# An antibody Fv against a Pseudomonas sugar-binding protein

The binder covers a surface of this Pseudomonas sugar-binding protein built mostly from β-strands, where exposed leucines and aromatic rings lie beside charged side chains. All structures and binding effects described here are computed, not measured.

Target: MQGRLSESINARGEQTHFRYDARGYLIESERPDGRIDRYEVDAAGQLMRYIDPAQKKLQFRYNRSGRVVERLDASG

Starting Fv: VH: EVQLVESGGGLVQPGGSLRLSCAASGFEFLFIFMHWVRQAPGKGLEWVAYILAVRSITSYADSVKGRFTISADTSKNTAYLQMNSLRAEDTAVYYCARDDQDEGFGLGYWGQGTLVTVSS VL: DIQMTQSPSSLSASVGDRVTITCRASQSIGNYLAWYQQKPGKAPKLLIYSASSLHSGVPSRFSGSRSGTDFTLTISSLQPEDFATYYCQQTSGIGSGETFGQGTKVEIK

Predicted starting complex, target first:
């Protein structure tokens, strides 16, 4: 993530708005149609779980160097 | 209609650089994994990298780590592959592809590919 | 790194035959395994995802199965249009990548 963006603009010019916690980690986005994405992070700010507006979960696992070593979809 | 179009391939000398583009349409790029997959002439498929743009989460094949960088520009709905320190074994058709977490991360959508030739 | 060992490397079969292709993962990948079909000069086409789920628009003669780290693609009654090369791919990213098998070329007698 390049700095602390308040929004992203897609190719049609539509905006997605971002919300951050007190430490500056992205925790929520609001899509142009108002639907919400949620982000759960660990103490180091690494993304542990992404939850889309349909409540489908995407999970990430990291090695000790902080690199992604596995991703899991809603079916595990 | 989901569509992916690669561009930027060409002839380059060993040690050179190229940037490939994958222009996507028909879906919101920000929340979708985009991949590069390559295929050397007469050879099998080799996965290269993916990106999830909203958090810039990336992963790379060992054969390209440190030399290739995947990136995305959501305002242009375009993914990129910056290829540096190119070698003859990087010669391949490069495909971009999209996966979907609803399909076990299977690559359901592919571009037509762009040819990269690394030769003296 | 995950090694995906696909066999056989090629086979010949007649229209109507039952064809099986196997793929073995070097460690557990759960059901994160996809199968693709590729015809000469074309991009690959997804057939099976999550080891056994049929991708939309794929004929029901294609099926996939898993036993531990062994995965099988089956074509129950081979058709002339099934002449192609088939690839498996692990899709979980374990071991720094989403590795493809080496491919299996299916030739129709």

Numbering is sequential along each chain. Binder residues are marked HC (heavy chain) or LC (light chain), and unmarked residues are the target's. Each trial mutates the parent, meaning the best design so far.

## The heavy-chain loops and the LC CDR3 edge

Trial 1, HC Arg55Asn/HC Asp102Pro/LC Ser92Tyr, is a large predicted regression from the parent. In the parent, HC Arg55 lies against Leu26, Tyr39 and Leu47 and hydrogen-bonds to the Gly45 backbone. HC Asp102 forms a salt bridge with Lys56, and LC Ser92 pairs backbones with Arg71. Losing reach and charge may hurt, but the variant cannot be placed reliably, and no single mutation can be blamed.

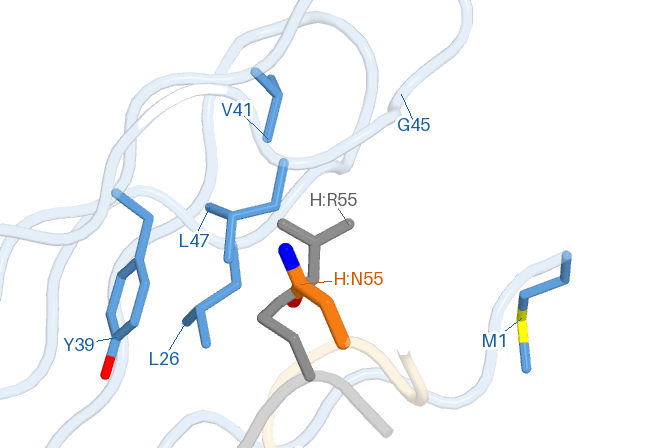
HC Arg55Asn near Leu26, Tyr39, Gly45 and Leu47, with the old side chain gray, the new one orange and target residues blue. These views use one predicted model apiece and draw its polar contacts as dashes; the discussion ignores those that don't recur across predictions.

In trial 2, HC Val54Glu leaves predicted affinity greatly diminished. The valine rests on Tyr39, and glutamate yields no dependable pose. A carboxylate is plausibly costly to bury against that ring.

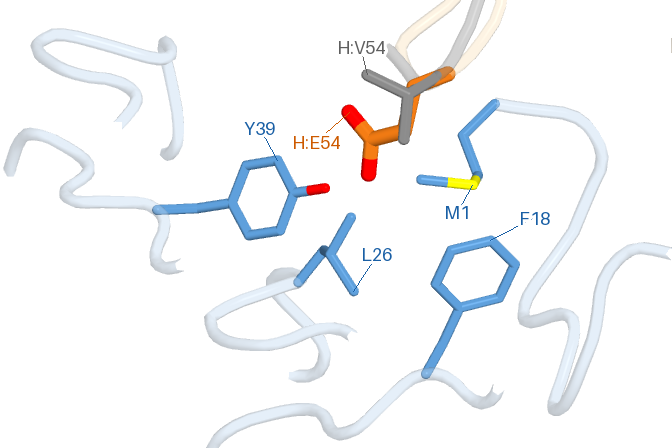
HC Val54Glu, laid onto the parent's pose, near Phe18, Leu26 and Tyr39.

Trial 3 makes HC Glu28Asn/HC Leu52Phe/LC Ile94Tyr, and modelled affinity is higher than the parent's. HC Asn28 removes a negative charge near Glu14. Where leucine only grazed Phe60, HC Phe52 meets Leu47, Tyr50, Leu58 and Phe60, a hydrophobic patch suited to a broad ring. LC Tyr94 keeps the contact with Glu70 and adds a hydrogen bond to it. Any of these may contribute, and all three carry forward.

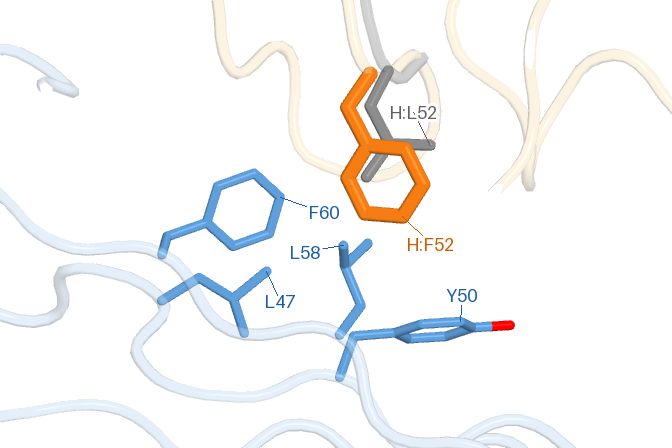
HC Leu52Phe with Leu47, Tyr50, Leu58 and Phe60.

Trial 4, HC Phe33Met/HC Phe52Pro/LC Tyr94Val, is computed to be a severe step back. It removes three rings, including that of HC Phe33, which sits against Leu58, Phe60 and Arg71. The replacements probably cover less surface, though no trustworthy structure shows this.

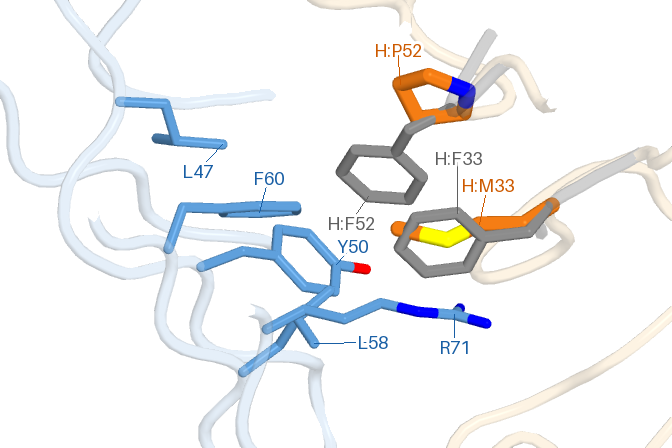
HC Phe33Met/HC Phe52Pro on the parent's pose, with Leu47, Tyr50, Leu58, Phe60 and Arg71.

## The CDR3 loops around Arg71

In trial 5, LC Ser92Gly improves predicted affinity over the parent. The backbone hydrogen bond to Arg71 passes from LC position 92 to LC Gly93, and LC Gly95 gains one with the Val69 backbone. LC Tyr94 loses its hydrogen bond to Glu70 but reaches Leu72. Glycine's flexibility may let the loop align better with the target strand. This variant becomes the parent.

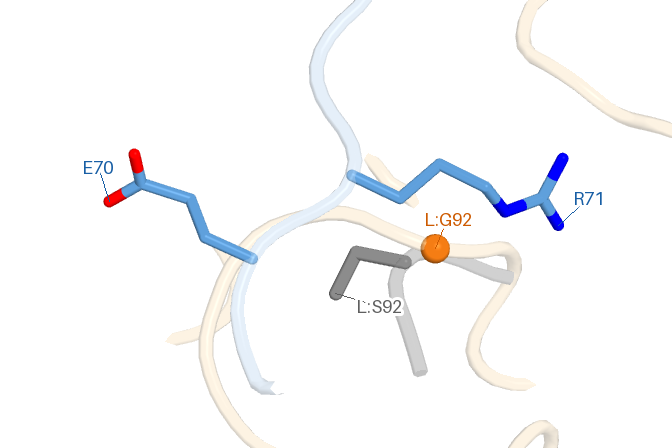
LC Ser92Gly beside Glu70 and Arg71.

Trial 6 makes HC Phe105Leu, and expected affinity is far lower. The phenylalanine spans Leu58, Arg71, Leu72 and Asp73, while the leucine variant has no settled placement. Hydrophobicity alone seems insufficient here without the ring's size and flat face.

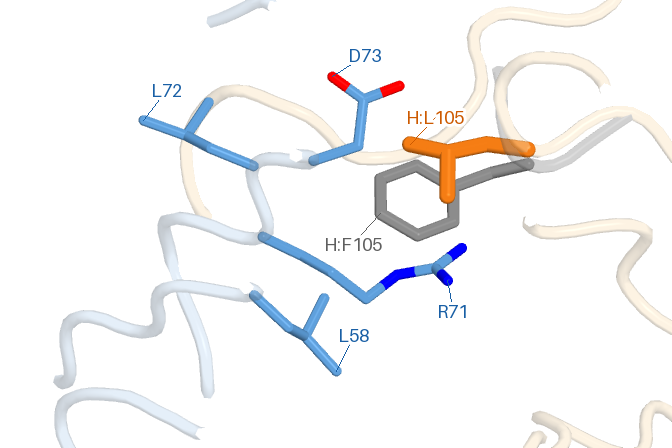
HC Phe105Leu on the parent's pose, with Leu58, Arg71, Leu72 and Asp73.

## HC CDR2 and the light-chain loops

Trial 7, HC Ile57Thr/HC Gly108Ala/LC Ser96Gln, is a major predicted regression. In the parent, HC Ile57 touches Leu47 and Phe60, LC Ser96 touches Arg67, and HC Gly108 makes no lasting target contact. The variant's pose is too uncertain to show which change matters.

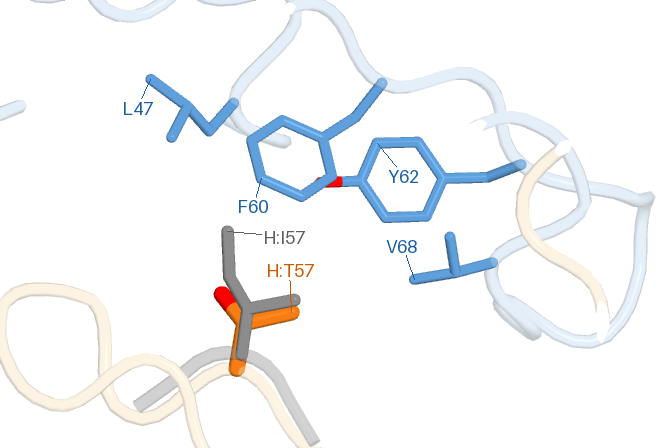
HC Ile57Thr from the triple mutant, on the parent's pose near Leu47, Phe60, Tyr62 and Val68.

In trial 8, HC Ile57Thr alone sharply diminishes computed affinity, again without a reliable pose. This mutation could therefore account for the previous result. In this parent's setting, the shorter, more polar threonine may cover Leu47 and Phe60 too poorly.

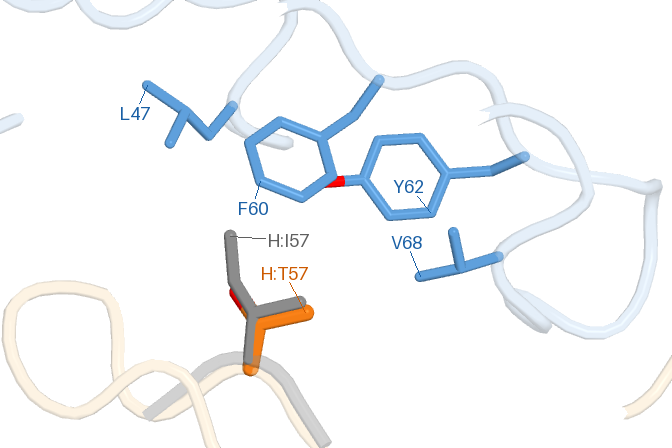
HC Ile57Thr alone, on the parent's pose near Leu47, Phe60, Tyr62 and Val68.

Trial 9 makes HC Phe52Leu/LC Gly92Asp/LC Gly93Gln, and modelled affinity is much lower. The hydrophobic patch loses a ring, and two glycines beside Arg71 acquire side chains. Poorer packing or a more restricted loop could be responsible, but the new contacts are unresolved.

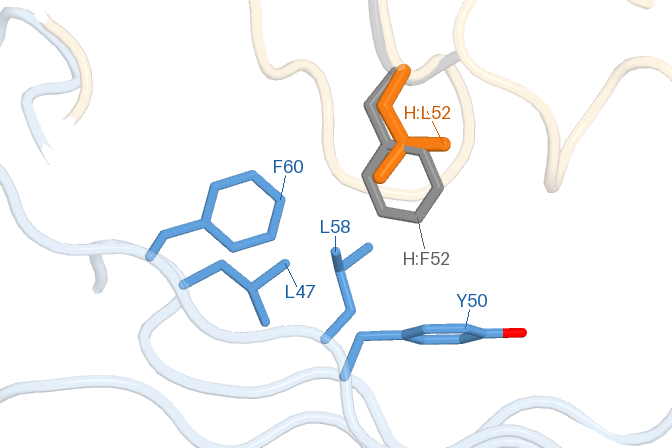
HC Phe52Leu on the parent's pose, with Leu47, Tyr50, Leu58 and Phe60.

Trial 10, LC Tyr32Asp/LC Gly93Leu/LC Tyr94Ile, is predicted to fall far behind the parent. LC Tyr32 lies against Leu72 and Asp73, hydrogen-bonding to the latter's side chain and backbone, and an aspartate might repel Asp73 instead. The other mutations alter residues that contact Glu70, Arg71 and Leu72. No credible pose separates these effects.

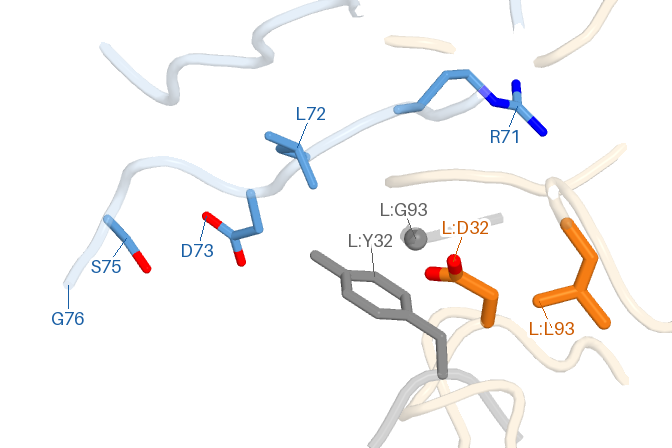
LC Tyr32Asp/LC Gly93Leu near Arg71, Leu72 and Asp73.

In trial 11, HC Arg55Thr/HC Ile57Thr/LC Ser96Gln improves computed affinity. HC Thr55 keeps Tyr39 and Leu47 but gives up the bond to Gly45, and HC Thr57 keeps only Phe60. LC Gln96, longer than serine, adds a hydrogen bond to Arg67 and contact with Val69. Elsewhere, HC Leu30 gains Phe18, HC Phe52 loses Phe60, and HC Ser75 loses a backbone bond to Ala11.

Two of these mutations also appear in trial 7, so context matters. The difference lies in adding HC Arg55Thr, keeping HC Gly108, or both, and the contacts do not settle which. All three mutations carry forward.

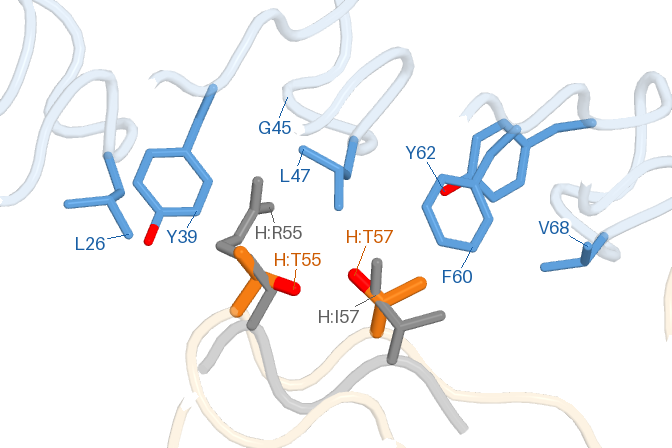
HC Arg55Thr/HC Ile57Thr with Tyr39, Gly45, Leu47 and Phe60.

## Where both chains meet Arg71

Trial 12 makes HC Tyr50Trp/HC Ser59Gly/HC Phe105Leu, and predicted affinity is far lower. HC Trp50 adds Phe60 and Val68 to the tyrosine's contact with Arg71, but HC Gly59 loses Val68 and HC Leu105 retains only Arg71. The binder shifts, parting HC Phe31 from target Tyr50, HC Thr57 from Phe60 and HC Asp62 from Arg67. The losses apparently outweigh the tryptophan's extra reach, consistent with trial 6.

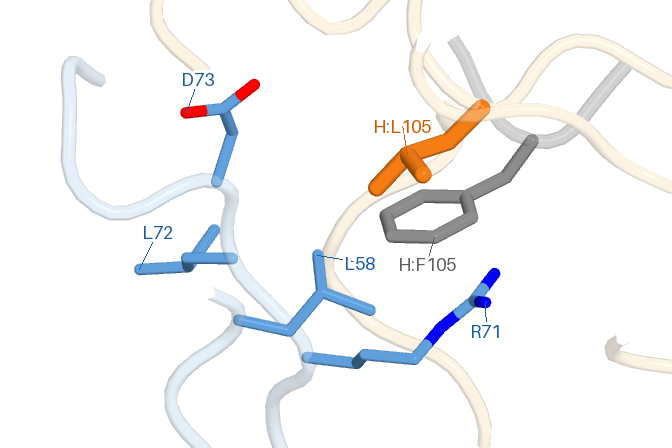
HC Phe105Leu with Leu58, Arg71, Leu72 and Asp73.

Trial 13, HC Asp99Glu/LC Gly93Leu/LC Tyr94Asp, is a steep computed regression. With no well-defined pose, the causes are conjectural. Lengthening HC Asp99 may distort its salt bridge with Arg71, LC Leu93 may hinder backbone pairing, and LC Asp94 puts an acid where a ring lay against Glu70 and Leu72.

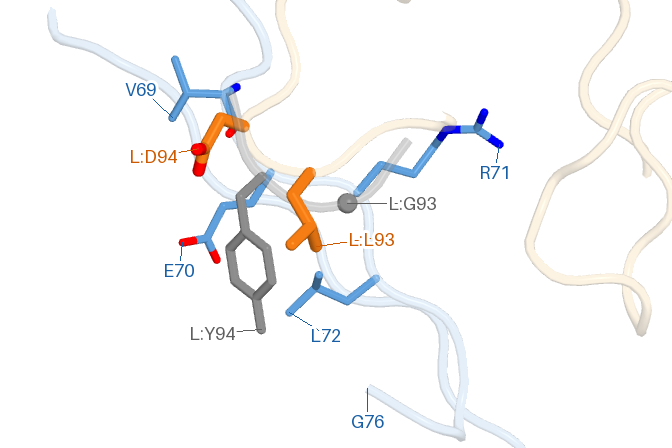
LC Gly93Leu/LC Tyr94Asp on the parent's pose, beside Val69, Glu70, Arg71 and Leu72.

In trial 14, HC Leu30Thr/HC Tyr50Gly/LC Gly93His greatly diminishes expected affinity. HC Thr30 loses Thr16 and Phe18, and HC Gly50 loses Arg71. LC His93 touches Glu70 in place of the backbone bond to Arg71. Although LC Thr91, LC Gly92 and LC Tyr94 gain contacts with Arg71, heavy-chain packing on target Tyr50, Phe60 and Leu72 thins. The light chain's gains seemingly cannot compensate.

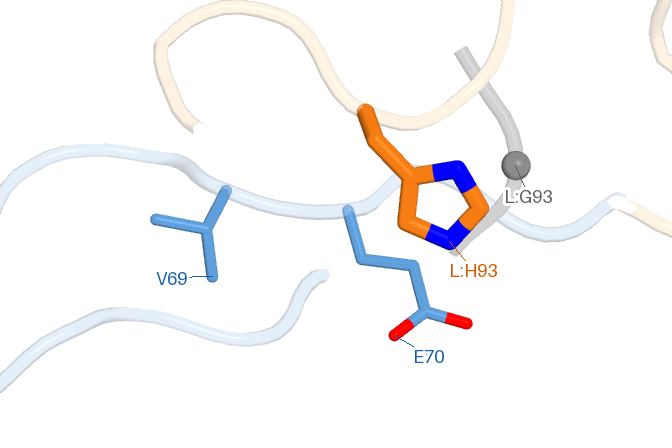
LC Gly93His near Val69 and Glu70, with the parent laid onto the new pose.

Trial 15 makes LC Thr91His, and modelled affinity is much lower. The threonine only brushes Arg71 and the variant cannot be positioned with confidence, so the contacts do not explain the drop. Histidine might crowd the neighbouring loops.

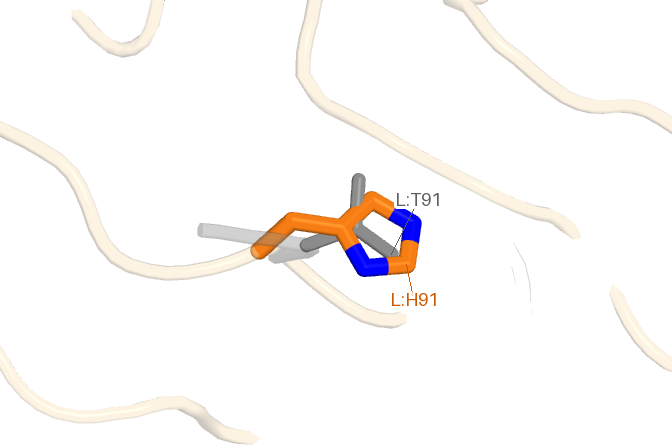
LC Thr91His on the parent's pose, with no target residue close enough to draw.

## The whole interface

The best design comes from trial 11 and is predicted to bind far better than the start. It carries HC Glu28Asn/HC Leu52Phe/HC Arg55Thr/HC Ile57Thr and LC Ser92Gly/LC Ile94Tyr/LC Ser96Gln.

Final Fv: VH: EVQLVESGGGLVQPGGSLRLSCAASGFNFLFIFMHWVRQAPGKGLEWVAYIFAVTSTTSYADSVKGRFTISADTSKNTAYLQMNSLRAEDTAVYYCARDDQDEGFGLGYWGQGTLVTVSS VL: DIQMTQSPSSLSASVGDRVTITCRASQSIGNYLAWYQQKPGKAPKLLIYSASSLHSGVPSRFSGSRSGTDFTLTISSLQPEDFATYYCQQTGGYGQGETFGQGTKVEIK

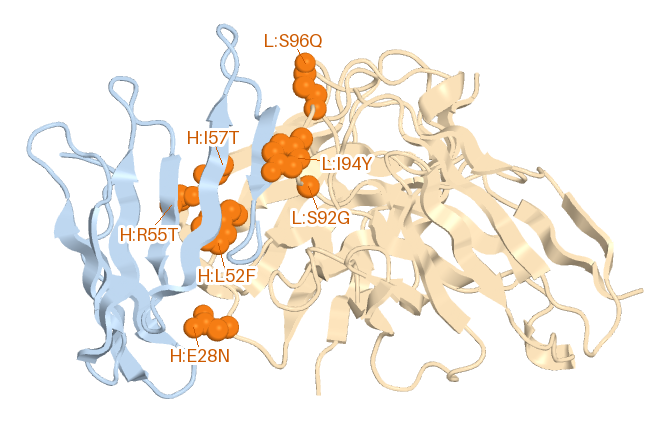
The final complex, with the target pale blue, the binder pale orange and side chains that differ from the start as orange spheres.

The predictions favor enclosing Arg71 with rings (HC Phe33, HC Tyr50, HC Phe105) and acids (HC Asp99, LC Glu98). Over Tyr39, Leu47 and target Tyr50, they favor uncharged packing from HC Phe31, HC Phe52, HC Val54 and HC Thr55. Along Arg67 to Asp73, they favor glycines at LC positions 92, 93 and 95 that allow backbone pairing, flanked by LC Tyr32, LC Tyr94 and a hydrogen-bonding LC Gln96. Several of these preferences rest only on contacts or combined mutations.

The clearest changes to avoid, each predicted to be harmful alone, are HC Val54Glu, HC Phe105Leu and LC Thr91His. HC Ile57Thr is also disfavored alone, and appears in an improved design only alongside HC Arg55Thr/LC Ser96Gln. Every variant replacing LC Gly93 fares poorly, though none isolates that change.